User: The target is the cobalamin biosynthesis protein CbiX from Hydrogenophilus: MTATNHTAPHPEPTPRRALVLFAHGARNPEWAEPLRYAQSVLSERLPDHTVTVAFLEFLSPTLTEAVMELAPTHSEIVIVPWFVAEGGHLQRDLPQLVNNLATRYPAVQFSCFPPIGTLEPVIRAIADAVVATLSAS

The starting binder is a nanobody: QVQLVESGGGLVQAGGTLKLSCAASGSISLFHYLAWYRQAPGKQRELVASISSRGYTYYADSVKGRFTISKDNAENTLYLRMNSLKPEDTAVYYCKALKYLAGSTEKYWGQGTQVTVSS

Folding the sequences together gives this model.
Amino acid sequence: MTATNHTAPHPEPTPRRALVLFAHGARNPEWAEPLRYAQSVLSERLPDHTVTVAFLEFLSPTLTEAVMELAPTHSEIVIVPWFVAEGGHLQRDLPQLVNNLATRYPAVQFSCFPPIGTLEPVIRAIADAVVATLSAS
Amino acid sequence: QVQLVESGGGLVQAGGTLKLSCAASGSISLFHYLAWYRQAPGKQRELVASISSRGYTYYADSVKGRFTISKDNAENTLYLRMNSLKPEDTAVYYCKALKYLAGSTEKYWGQGTQVTVSS
Repeated sequence: MTATNHTAPHPEPTPRRALVLFAHGARNPEWAEPLRYAQSVLSERLPDHTVTVAFLEFLSPTLTEAVMELAPTHSEIVIVPWFVAEGGHLQRDLPQLVNNLATRYPAVQFSCFPPIGTLEPVIRAIADAVVATLSAS
Repeated sequence: QVQLVESGGGLVQAGGTLKLSCAASGSISLFHYLAWYRQAPGKQRELVASISSRGYTYYADSVKGRFTISKDNAENTLYLRMNSLKPEDTAVYYCKALKYLAGSTEKYWGQGTQVTVSS
């Protein structure tokens, strides 16, 4: 969204930073609906970031495809693994994939969060949501 | 309970334009997620475009630049304007609305409207 209201615009620069919400995926696209809502909330709160969604399987884009689209126009890509916890293959495979992408796109600074389910505020929010759901019945 | 009714589908030649409407029987301003999905015969249903309660939009790559999603809260209507239509856009188009509540999720689907794009 541009910051100007004038009719004689200069092109707004593409944000230099991107945030990739990286999730498992499923064949049914409805699976991703909460993630796309989260994407919209983050985009509103972080107008200086491009916020996109990528998947391990079944839905497009994959992480590699998302990075390929972002890398030409962004100097920083932050990956947010949208998982409850680390599994064994996620512990090994995601760092390897990110390292391979960093080698392929050396002009881009990559970073990767821990899985969001391991962040203390998320754990607390999950507990609060469980309590609220029990009370709503 | 909210009902969603799609309209505006039909037969159109490739390169043409259609505007789909999804009329809601109640207020759409409270939904967190409004979207158009489509399903071609023998294919999985796919997300076409979505719009958040605050107006943030998403488009599938296959329609980006050609389709525009919008909503009118006063008329309780979701829209999809489809330009430069291709035969590959032939499908039944469904609108969907989601509202997240503290203990549940309200989900509503329309019955669908057919779009057929001839070469």

How does it sit?

Reply: All structures and outcomes here are computed predictions, not measurements. Numbering is sequential along each chain.

The nanobody lies against target helices. Its framework Tyr37 and CDR3 Lys96 engage the target's acidic Glu30 and Glu33, while its His32 and Tyr100 meet the target's own Tyr37. CDR2 reaches from target Arg36 to Glu44, and CDR3 extends to target Thr133.

User: Binder Ala102 makes a backbone hydrogen bond to target Thr133, and Gly103 grazes Thr133 and Ala136. Is A102G with G103Y neutral for binding?

Reply: No, it is predicted to be detrimental. Tyr103 rests against both target residues, but Gly102 holds no steady contact, perhaps because glycine loosens the loop. The starting design remains the parent, the design that changes build on.

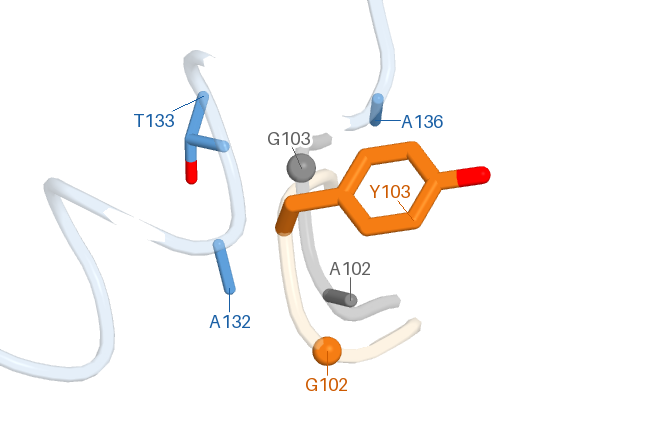
A102G and G103Y near target Ala132, Thr133 and Ala136, with old side chains gray, new ones orange and target residues blue. In every panel, a dashed line is a polar contact in that particular model; the text goes by what most predictions agree on, which may be fewer bonds.

User: Binder Leu98 touches target Glu33, and Tyr100 touches target Tyr37. Does L98Y with Y100F give better affinity than the parent has?

Reply: No, predicted affinity is far poorer, and no reliable pose emerges. A ring at 98 may crowd the interface, though neither change is isolated.

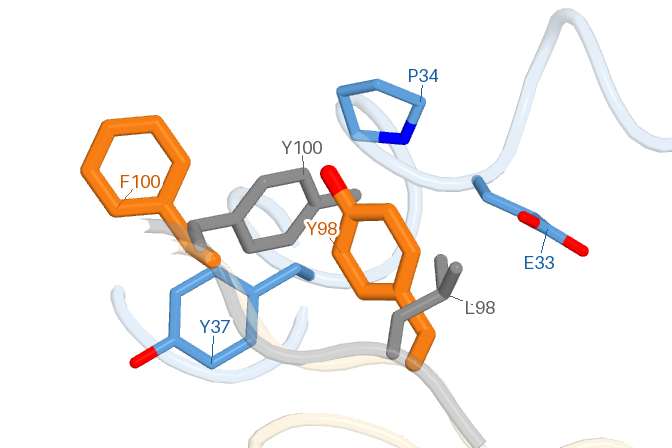
L98Y and Y100F near target Glu33, Pro34 and Tyr37.

User: Binder Arg54 forms a salt bridge with target Glu44, while Tyr56 contacts target Ser40 and hydrogen-bonds to Ser43. Does R54L with Y56H favor binding or disfavor it?

Reply: The pair favors predicted binding, and this variant becomes the parent. Leu54 lies against target Val41 and Glu44, His56 meets target Gln39 and Ser40, and binder Ser52 gains a hydrogen bond to Ser40. Smaller side chains may let CDR2 settle closer.

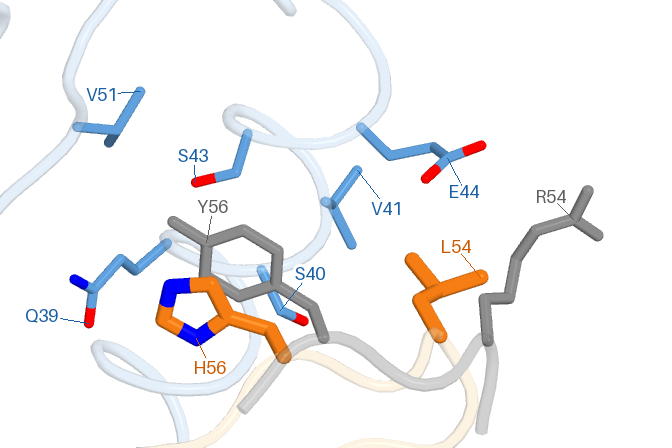
R54L and Y56H near target Gln39, Ser40, Val41, Ser43 and Glu44.

User: Binder His56 meets target Gln39 and Ser40, and Tyr58 leans on target Arg36. Does binding rise after H56Y with Y58R?

Reply: No, modelled binding falls sharply, with no dependable placement. Arg58 may repel the target's arginine, although the restored tyrosine could contribute.

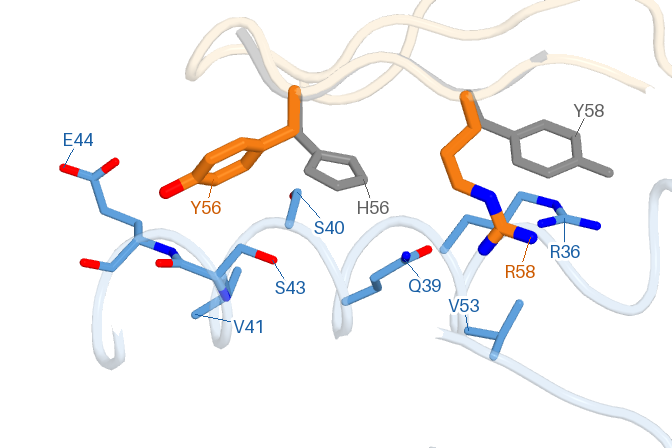
H56Y and Y58R overlaid on the parent's pose, near target Arg36, Gln39 and Ser40.

User: Binder Tyr33 contacts target Glu33 and Arg36, and His56 still meets Gln39 and Ser40. Which way does binding move with Y33R and H56L?

Reply: Steeply downward in the prediction, leaving the pose uncertain. Losing both rings may remove packing that the replacements cannot supply.

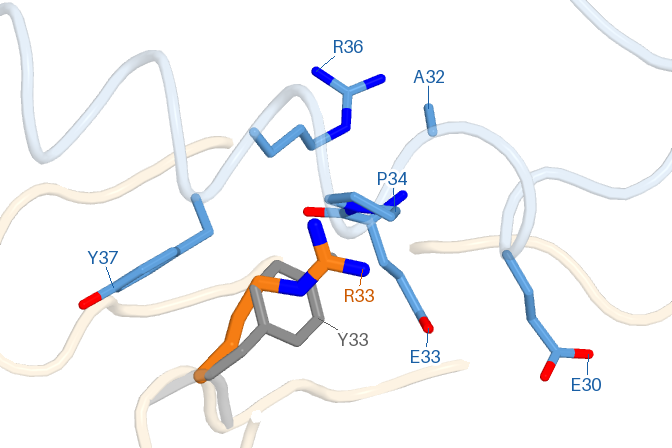
Y33R overlaid on the parent's pose, near target Glu33, Arg36 and Tyr37.

User: Binder Ser52 hydrogen-bonds to target Ser40, and Tyr100 rests on target Tyr37. Is S52D with Y100W neutral?

Reply: No, it is predicted to be very detrimental. Trp100 spreads over target Glu33, Arg36 and Tyr37, but Asp52 only brushes target Arg36, Ser60 and Pro61, and binder Leu54 loses Glu44. The added charge, bulk or both may displace CDR2.

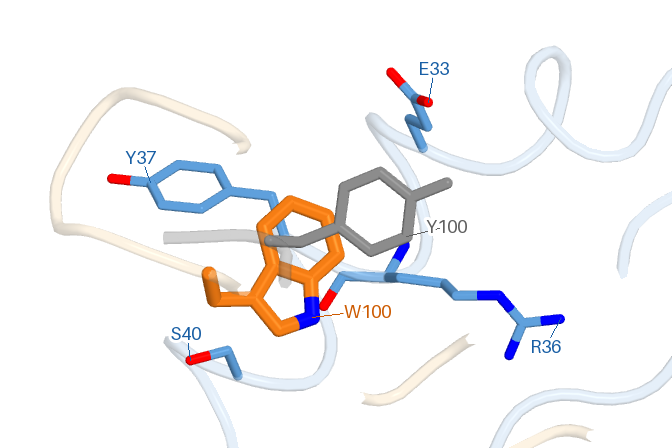
Y100W near target Glu33, Arg36, Tyr37 and Ser40, with the parent overlaid on the new pose.

User: Binder Tyr33 covers target Glu33 and Arg36, and Tyr100 meets target Tyr37. Does Y33I with Y100R improve affinity over the parent?

Reply: No, expected affinity is much poorer, and the variant finds no convincing pose. Lost aromatic packing at either site could be responsible.

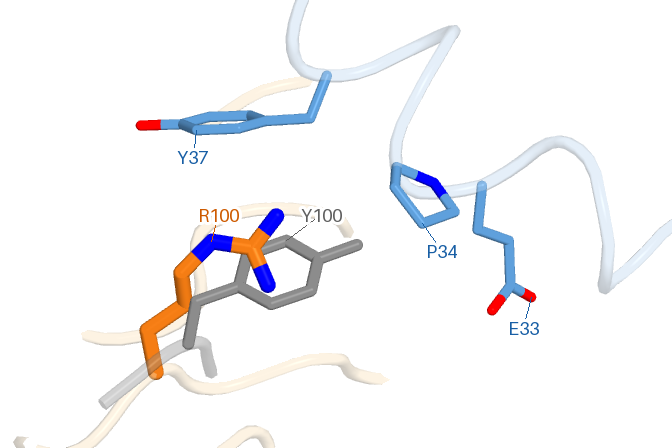
Y100R overlaid on the parent's pose, near target Glu33, Pro34 and Tyr37.

User: Binder His32 touches target Tyr37, next to Tyr33 on target Glu33 and Arg36. Does H32W with Y33W favor binding or disfavor it?

Reply: It strongly disfavors computed binding, and the placement is unresolved. Two neighboring tryptophans may be too bulky here.

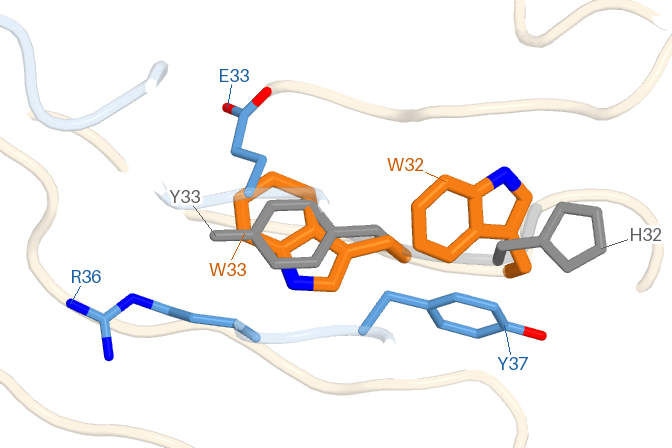
H32W and Y33W overlaid on the parent's pose, near target Glu33, Arg36 and Tyr37.

User: Binder Tyr58 lies against target Arg36, and Leu98 against target Glu33. Does binding rise after Y58L with L98A?

Reply: No, it is predicted to fall a long way. Leu58 still reaches Arg36, but Ala98 has no lasting contact. Alanine may leave a gap, though the change at 58 could also matter.

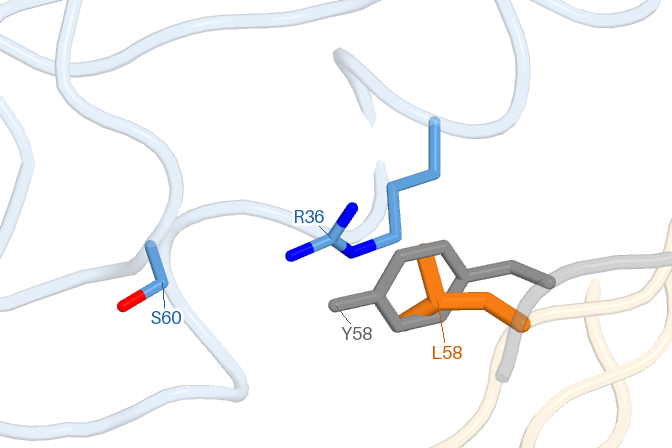
Y58L near target Arg36 and Ser60.

User: Which way does binding move with Y33K alone, replacing the binder's ring on target Glu33 and Arg36?

Reply: Predicted binding moves sharply downward, with no trustworthy pose. Lysine could in principle pair with Glu33, so the ring's packing probably matters more than added charge, and Arg36 may repel it.

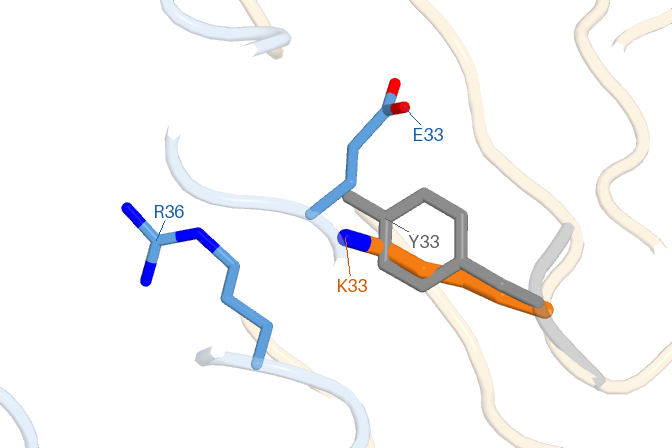
Y33K overlaid on the parent's pose, near target Glu33 and Arg36.

User: Binder Ala102 now only skims target Ala129, Ala132 and Thr133. Is A102L neutral?

Reply: No, it is predicted to be beneficial, and this variant becomes the parent. Leu102 nestles against target Ala132 and Thr133, probably burying nonpolar surface beyond alanine's reach.

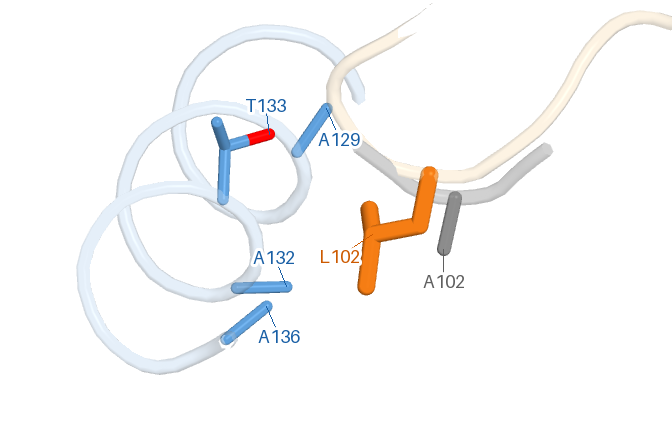
A102L near target Ala129, Ala132, Thr133 and Ala136.

User: Binder His32 contacts target Tyr37, and Leu54 contacts target Val41 and Glu44. Does H32V with L54V give better affinity than this parent?

Reply: No, modelled affinity is far poorer, with no clear pose. The short, branched valines may fail to reach one or both patches.

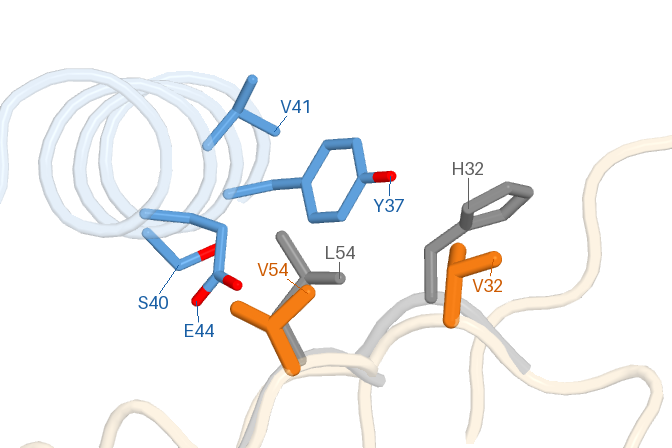
H32V and L54V overlaid on the parent's pose, near target Tyr37, Ser40, Val41 and Glu44.

User: Binder Ser52 hydrogen-bonds to target Ser40, and Tyr100 now touches target Pro34 and Tyr37. Does S52T with Y100M favor binding or disfavor it?

Reply: It favors predicted binding, so both changes join the parent. Thr52 keeps the hydrogen bond and adds packing against target Tyr37 and Ser40, while Met100 retains that tyrosine. Binder Leu54 gains Ser40, and Leu47 trades target Arg36 for Pro29. Threonine's extra methyl and methionine's flexibility may both improve the fit.

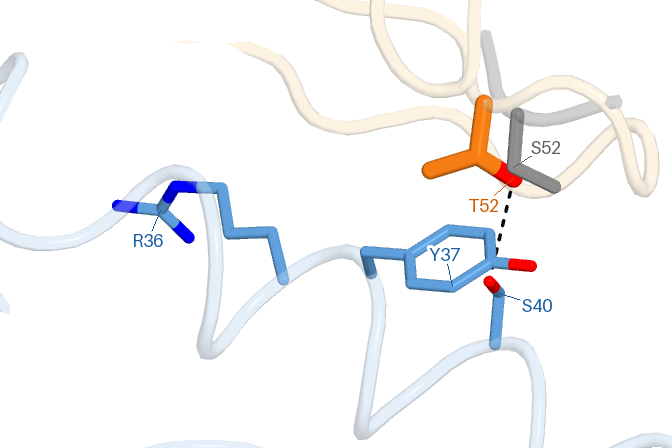
S52T near target Arg36, Tyr37 and Ser40.

User: Binder Tyr58 rests on target Arg36, and Lys96 forms salt bridges with target Glu30 and Glu33. Does binding rise after Y58N with K96R?

Reply: No, computed binding stays about flat, and the parent is kept. Arg96 preserves both bridges, and Asn58 touches and hydrogen-bonds to Arg36. Binder Met100 gains target Pro34, while Leu47 loses Pro29. These exchanges may roughly cancel.

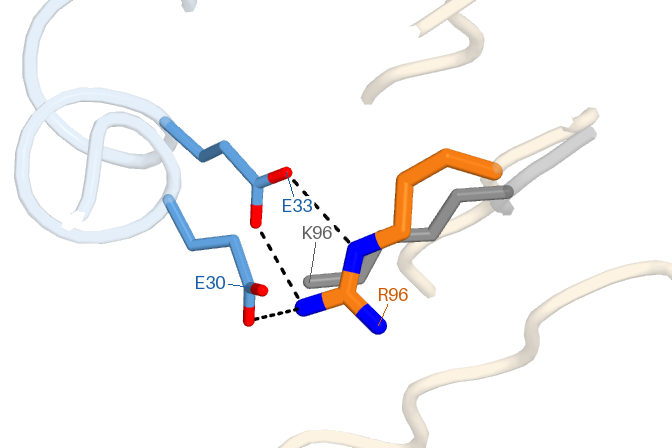
K96R near target Glu30 and Glu33.

User: Binder His32 sits against target Tyr37. Which way does binding move with H32L?

Reply: Far downward, according to the prediction, and no pose is credible. Leucine probably cannot mimic histidine's compact, flat, polar ring.

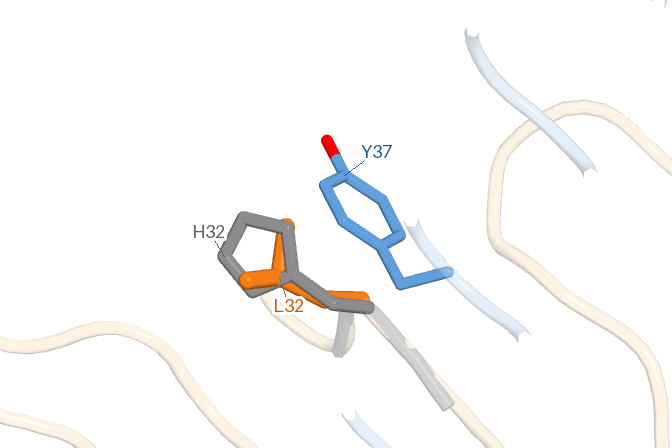
H32L near target Tyr37.

User: Which design comes out best overall?

Reply: The variant carrying S52T, R54L, Y56H, Y100M and A102L has a confidently modelled interface and is predicted to bind far better than the start: QVQLVESGGGLVQAGGTLKLSCAASGSISLFHYLAWYRQAPGKQRELVASITSLGHTYYADSVKGRFTISKDNAENTLYLRMNSLKPEDTAVYYCKALKMLLGSTEKYWGQGTQVTVSS

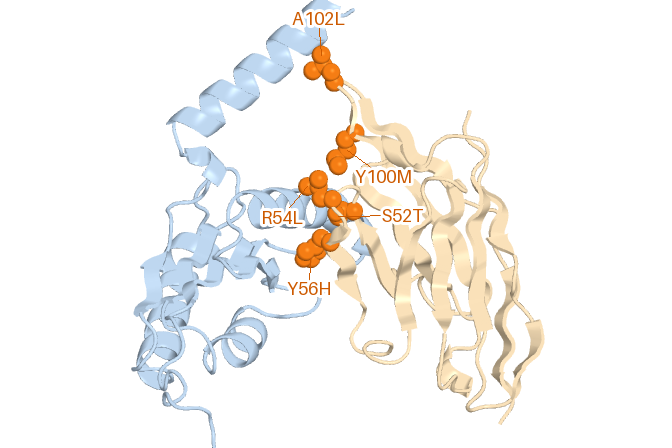
The whole final complex, with the target pale blue, the binder pale orange and side chains that differ from the start as orange spheres.

User: What does this target want from a binder?

Reply: The predictions favor close packing along the target helix from Pro29 to Glu44. Single changes give the clearest support: binder His32 against target Tyr37, binder Tyr33 across target Glu33 and Arg36, and a nonpolar Leu102 reaching target Ala132 and Thr133.

Paired changes suggest a small hydroxyl side chain at binder position 52, leucine at 54 and 98, histidine at 56 and methionine at 100. Lysine or arginine at 96 can bridge target Glu30 and Glu33, and tyrosine or asparagine at 58 can meet target Arg36.

The predictions argue against leucine at 32 and lysine at 33. Less certainly, they discourage other replacements of those rings, positive charge facing target Arg36, aspartate at 52, and a much larger or smaller residue at 98.